The target is a DUF5751 domain-containing protein from Stygiolobus: MKALLVLVAMKDENLEKTFRKVFADVRSSGSKKAFINVISEQPFHKVVDYIREPMLDNIDIGYELFLWKRDDIAKVVEENSKKEFDGVLLYCDSENRVLIEKLFSQLPNNIRANLLKDNCRNPSV

The starting binder is a nanobody, numbered sequentially rather than by an antibody scheme: QVQLVESGGGLVQVGGSLRLSCVVSGSVSSISIIGWYRQAPGKRREMVADILNEGIIIYAGSVKGRFTISRDNAKKTSYLQMNNVKPEDTGVYYCRLDDRDDYWGQGTQVTVSS

This is the structural model for those sequences.
Amino acid sequence: MKALLVLVAMKDENLEKTFRKVFADVRSSGSKKAFINVISEQPFHKVVDYIREPMLDNIDIGYELFLWKRDDIAKVVEENSKKEFDGVLLYCDSENRVLIEKLFSQLPNNIRANLLKDNCRNPSV
Amino acid sequence: QVQLVESGGGLVQVGGSLRLSCVVSGSVSSISIIGWYRQAPGKRREMVADILNEGIIIYAGSVKGRFTISRDNAKKTSYLQMNNVKPEDTGVYYCRLDDRDDYWGQGTQVTVSS
Repeated sequence: MKALLVLVAMKDENLEKTFRKVFADVRSSGSKKAFINVISEQPFHKVVDYIREPMLDNIDIGYELFLWKRDDIAKVVEENSKKEFDGVLLYCDSENRVLIEKLFSQLPNNIRANLLKDNCRNPSV
Repeated sequence: QVQLVESGGGLVQVGGSLRLSCVVSGSVSSISIIGWYRQAPGKRREMVADILNEGIIIYAGSVKGRFTISRDNAKKTSYLQMNNVKPEDTGVYYCRLDDRDDYWGQGTQVTVSS
């Protein structure tokens, strides 16, 4: 069974579109399980407001979703290093690229070797 | 009139467990999201977990693997099971209902002692 690690760091206004892309990519990967981690400076209830509709539209996908503050990078690495992932998907805007690159670089080699998509390289805003 | 009443708070030792309940009373047409928030002394109120009507669950990362949210729509009740509690879990825990309007309970105190 494949499990995906998904890392998202986006400005609020782009979160809904990003999550629709995330779910499309999870479906096309053939995986039935995704561990989605959103890193944000915003209060978590505002994050939920932006992602609610994409989540409701994709209730058939097996996922667990976790919200983190930007100060939590070490904990994000720690918690996700305890699991095995067959793929990694990255989503960020230009403002959050350094954050996601730092987080990804601190993951174990066996996880980093499974990078399937890097949607951080060229956000068009 | 809609009321949310939290219960189950109290003193718990580090590593222990506690179960919080939130009962929604009054006339509501639907319950879209029911959630738990907490406020530590001197800190802003922060989301701990949300559960959407369709059963979708969102957690703050800080409680991953330790807390479990659930809901019983027939009883109009949400539960927050707190396991392996840490001193950082100390605070007032509030139930929130996100219907067409935003409703809050009065809060229940959780104190983690060593």

The site combines a helical face of the target (F44, H45, V48, R52, M55, L56), a loop (N58 to I61) and a strand (G62 to W68). The binder's CDR2 runs beside that strand, pairing backbones with it through Y59, while I58 rests among hydrophobic side chains. Below, residues belong to the binder unless labelled as the target's, and each variant is built on the best design so far, the incumbent. All structures and binding effects are computed estimates, not measurements.

If the binder is edited by I33V+I56V+D98G, it is predicted to bind far less strongly. No reliable pose emerges. I33 lay against target R52, D98 formed a salt bridge with that arginine, and I56 touched target M55, I59 and Y63. Shortening all three probably removes too much support.

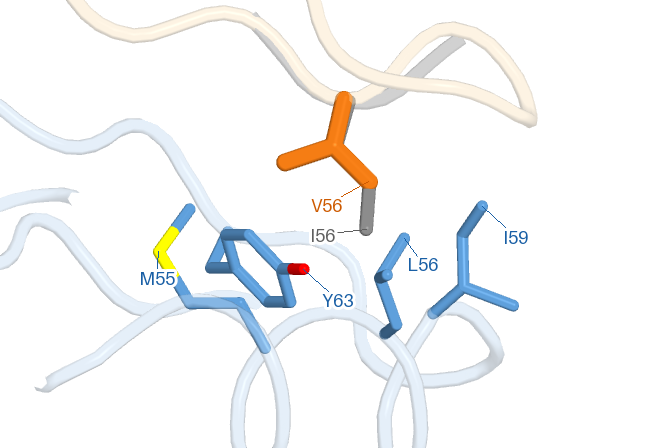
I56V beside target M55, L56, I59 and Y63, with the old side chain gray, the new one orange and the target's residues blue. Only one of the repeated predictions is pictured each time, with dashes for its possible hydrogen bonds; the text follows the consensus of the predictions, so the two can differ.

The binder with I33H+I56M+Y59W should bind far less avidly than the incumbent. The model cannot place it with confidence. A polar ring at 33, a flexible chain at 56 and a larger ring where Y59 met target F66 could each disturb the fit.

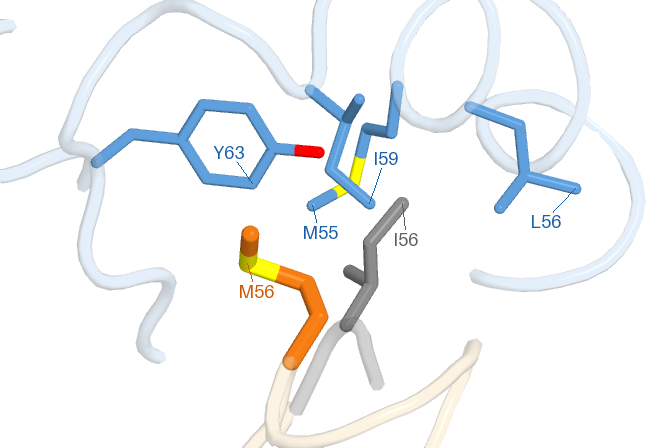
I56M near target M55, L56, I59 and Y63.

Next is G55D+I57T, which is predicted to bind more strongly. In CDR2, G55 had no steady contact and I57 only grazed target L65. Now D55 makes a backbone hydrogen bond with target Y63, and T57 makes them with target Y63 and L65. The longer strand pairing seems to outweigh losing some packing and the salt bridge from E46 to target K69. This variant becomes the incumbent.

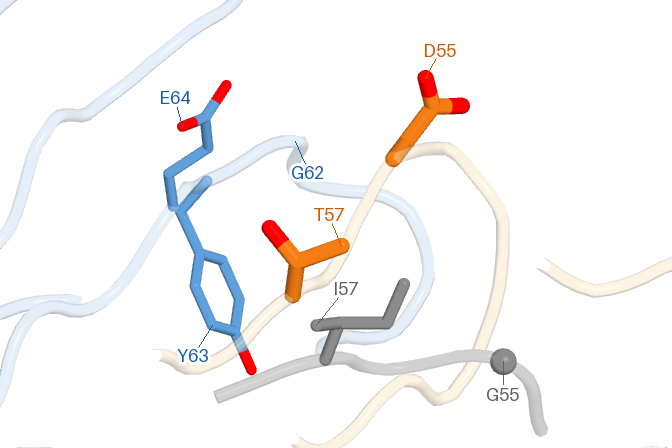
I57T and G55D alongside target G62, Y63 and E64.

For predicted binding, D50L+L52N+Y59F is very harmful. No dependable pose remains. L52 covered target L56, a job that polar asparagine suits poorly, but the lost charge at 50, near target V48, or the lost hydroxyl at 59 may also matter.

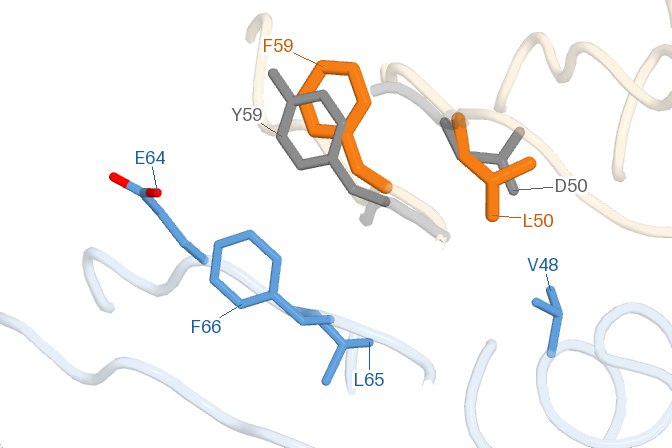
Y59F and D50L with target V48, E64, L65 and F66.

With I34L+R100G+D101G, the binder is expected to bind less strongly. None of these positions steadily touches the target before or after, yet D55 loses its backbone bond to target Y63. Adjacent glycines may loosen CDR3, though the contacts do not establish a cause.

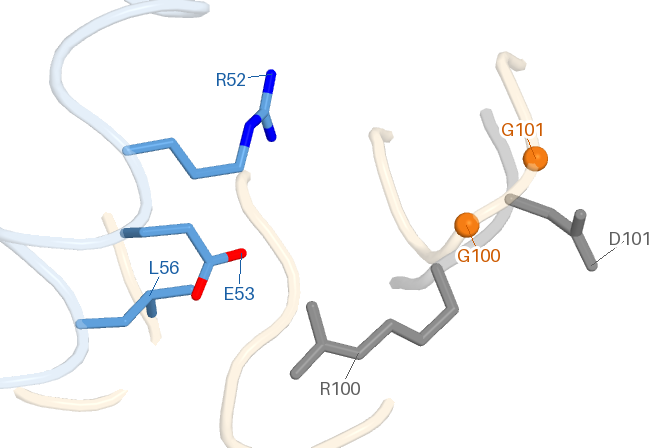
R100G and D101G, shown with target R52, E53 and L56.

The variant I58S+R100S should bind far less avidly. Its pose becomes uncertain. R100 made no steady contact, whereas I58 filled the space among target V48, M55, L65 and L67. A small, polar serine would leave that hydrophobic patch underfilled, making it the likelier cause.

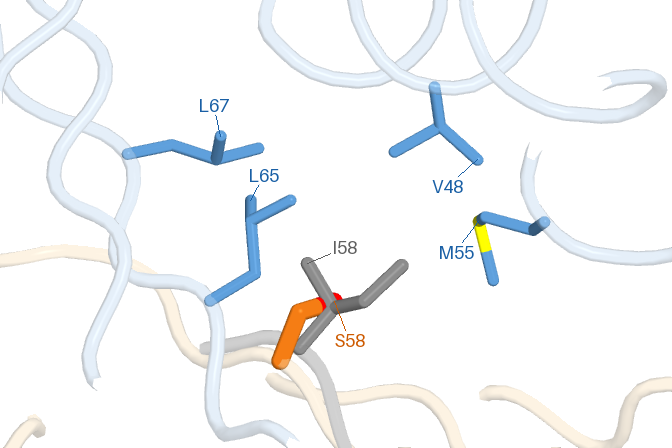
I58S, laid onto the earlier design's pose, among target V48, M55, L65 and L67.

Consider I31T+I33F+D101G, which is modelled as binding more strongly. In CDR1, I33 rested on target R52, while F33 reaches target M55 and L56, plausibly covering more hydrophobic helix surface. Framework M47 also gains target V48. T31 only brushes the target, as I31 did, and G101 stays clear. All three replacements are kept.

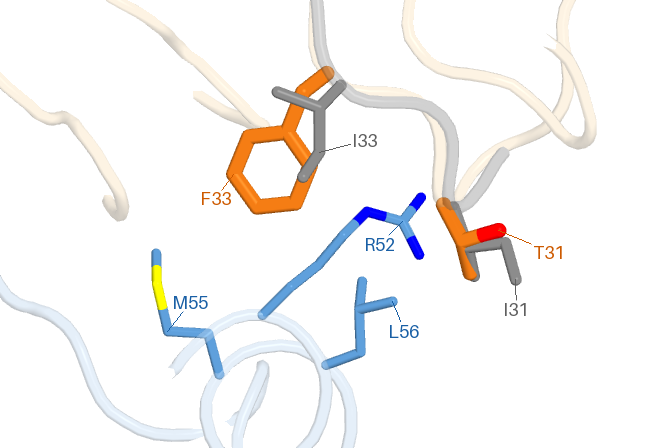
I33F and I31T near target R52, M55 and L56.

For binding to the target, I34L+E54P+R100K is predicted to be beneficial. None of these positions has a steady contact in either form, so the interface does not explain the gain. Proline may stiffen the CDR2 turn. Since I34L and D101G have now both appeared in improved designs, suspicion for the earlier loss falls on R100G or that combination. This is the new incumbent.

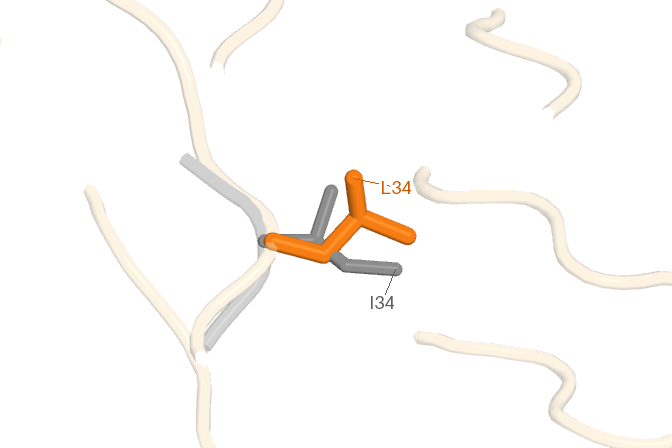
I34L, with no target residue close enough to be drawn.

If T57Y+Y59I+R96Q is introduced, the binder is expected to bind much less strongly. Y57 packs and hydrogen-bonds against target E64 but lacks T57's backbone bond to target Y63. Isoleucine at 59 keeps the strand pairing but gives up target F66, and L52 leaves target L56. These losses apparently outweigh both the removal of R96's like charge near target R52 and a new salt bridge from D50 to that arginine.

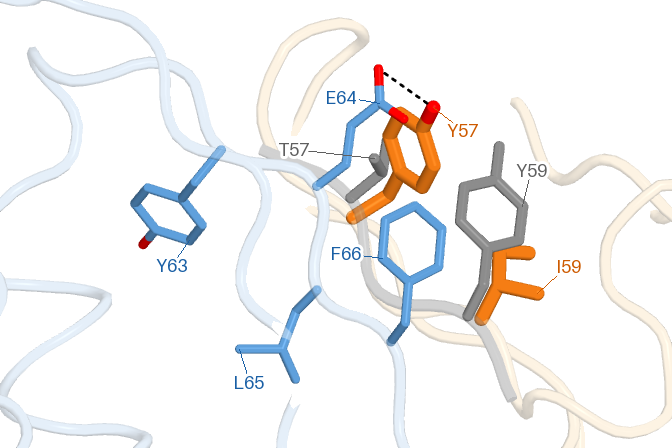
Y59I and T57Y along target Y63, E64, L65 and F66.

The binder with T31N+D55R should bind more avidly than the incumbent. T31 grazed target L56, whereas N31 settles against target I59. R55 retains the backbone bond to target Y63 and adds a hydrogen bond to the backbone of target D60, and a positive side chain may suit this acidic neighbourhood better than aspartate. N53 also bonds to the backbone of target I59, while L52 shifts from target I59 to M55. Both replacements carry forward.

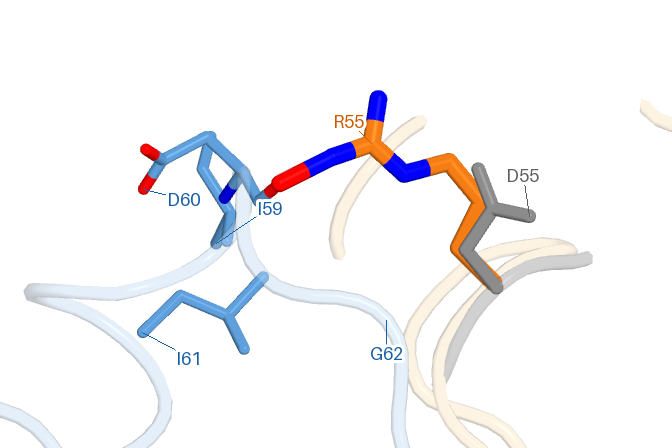
D55R beside target I59, D60, I61 and G62.

Next is N31A+L52F+R55G, predicted to bind far more weakly. A31 and G55 lose steady contact, N53 releases the target loop, and T57 loses its bond to target Y63. F52 keeps target L56 and trades target M55 for I59, which seems poor compensation for the dismantled hydrogen bonds.

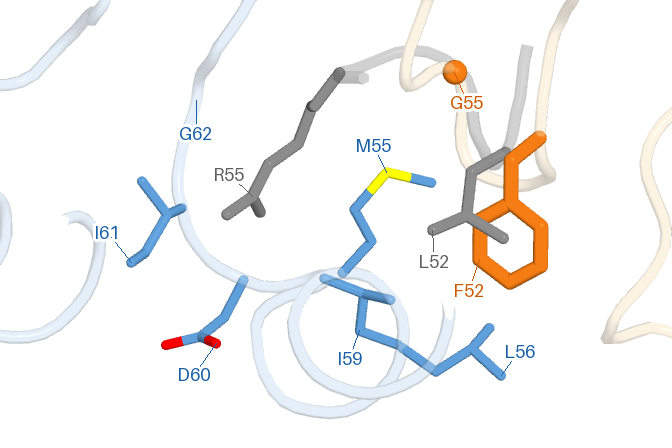
L52F and R55G with target M55, L56 and I59 to G62.

For modelled binding, I56T+Y59W+D98E is strongly harmful. W59 reproduces tyrosine's contacts, but the smaller, polar T56 holds only target Y63, losing target I59. E98 keeps the salt bridge to target R52 while approaching the like charge of target D49. N53's loop bond and K64's contact with target W68 also disappear. Thinner packing and repulsion may both contribute, despite a new salt bridge from R96 to target D49.

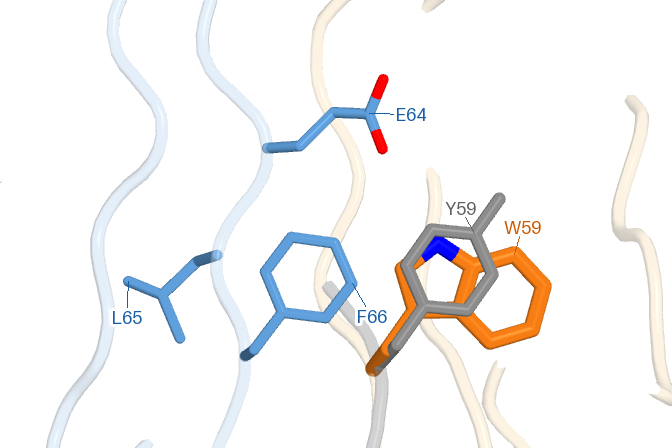
Y59W beside target E64, L65 and F66.

Edited by F33Y+T57F+I58P, the binder is predicted to bind far less strongly. No trustworthy pose is found. Proline lacks a backbone NH and fits strands badly, so it could disrupt both the pairing on either side and I58's hydrophobic packing. The effects of the two new aromatic residues cannot be separated from this.

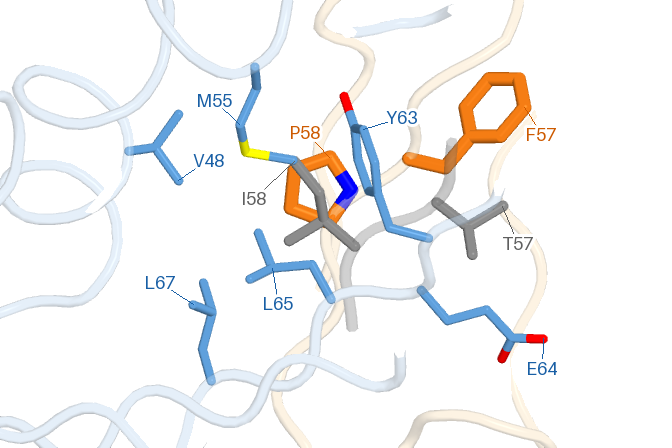
I58P and T57F with target V48, M55, Y63, E64, L65 and L67.

The variant F33L+R55V should bind much less avidly. F33 spanned target R52, M55 and L56, but L33 touches target V48 and R52 instead. V55 merely brushes target I59, losing both of arginine's hydrogen-bond partners, and N53 lets go too. The binder's hold on both helix and loop appears to suffer.

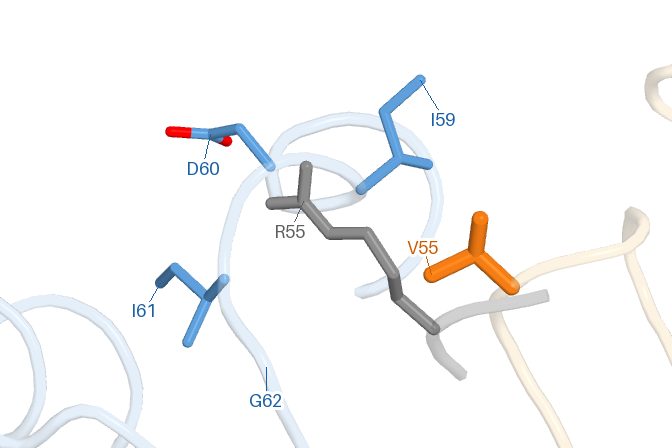
R55V beside target I59, D60, I61 and G62.

Consider I56M+I58L, which is modelled as binding far more weakly. M56 adds target M55 to its contacts, but L58 no longer reaches target L67, and N31, M47 and L52 each lose a packing partner. Both replacements are hydrophobic, so shape probably matters here, perhaps along with isoleucine's preference for strands.

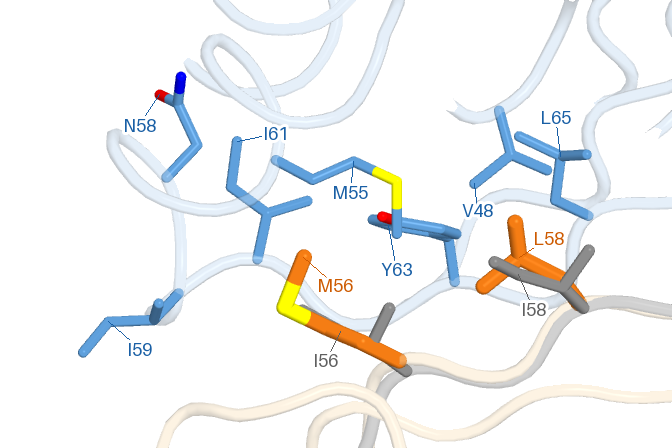
I56M and I58L among target V48, M55, I59, Y63 and L65.

For binding to the target, F33I+P54G is predicted to be harmful. I33 keeps target R52 but loses target M55 and L56. Position 54 still makes no steady contact, yet neighbouring N53 loses its loop bond, and Y37 leaves target H45. Reduced helix coverage and a more flexible turn are both plausible causes.

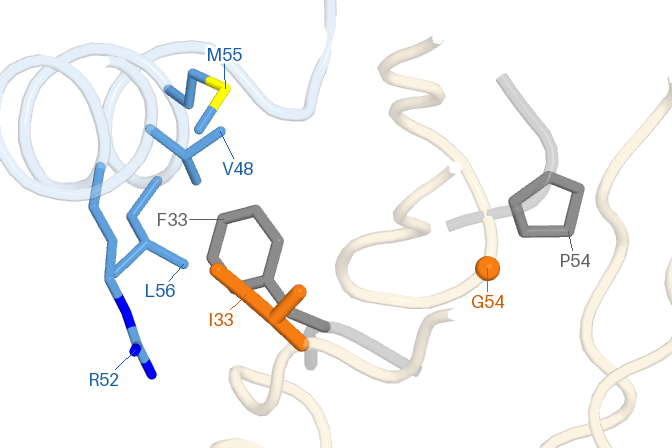
F33I and P54G with target V48, R52, M55 and L56.

The best design overall is the incumbent established by T31N+D55R. It differs from the start by I31N+I33F+I34L+E54P+G55R+I57T+R100K+D101G and is predicted to bind far more strongly, with a confidently modelled interface.

Its sequence is: QVQLVESGGGLVQVGGSLRLSCVVSGSVSSNSFLGWYRQAPGKRREMVADILNPRITIYAGSVKGRFTISRDNAKKTSYLQMNNVKPEDTGVYYCRLDDKGDYWGQGTQVTVSS

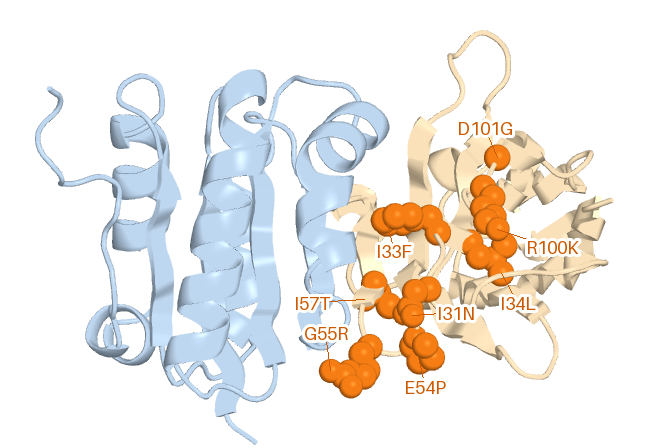
The whole final complex, with the target pale blue, the binder pale orange and the side chains that differ from the start as orange spheres.

Because replacements were always combined, individual preferences remain inferences. The predictions favor a binder that pairs with the target strand from Y63 to L67 through the backbones of its positions 55, 57, 59 and 61, with threonine at 57 and tyrosine at 59 resting on target F66. They favor close hydrophobic packing beside that strand: isoleucine at 58 among target V48, M55, L65 and L67, isoleucine at 56 against target I59 and Y63, and phenylalanine at 33 with leucine at 52 over target M55 and L56.

Around this core, the favored design uses R55 and N53 to hydrogen-bond to the target loop, N31 to touch target I59, and D98 to pair with target R52. Framework Y37, M47 and A60 cover the target's F44 to V48 patch, and K64 meets target F66, W68, E79 and N80. The predictions argue against shrinking or reshaping the hydrophobic anchors, placing proline within the paired strand, or trading away backbone hydrogen bonds for new side-chain contacts.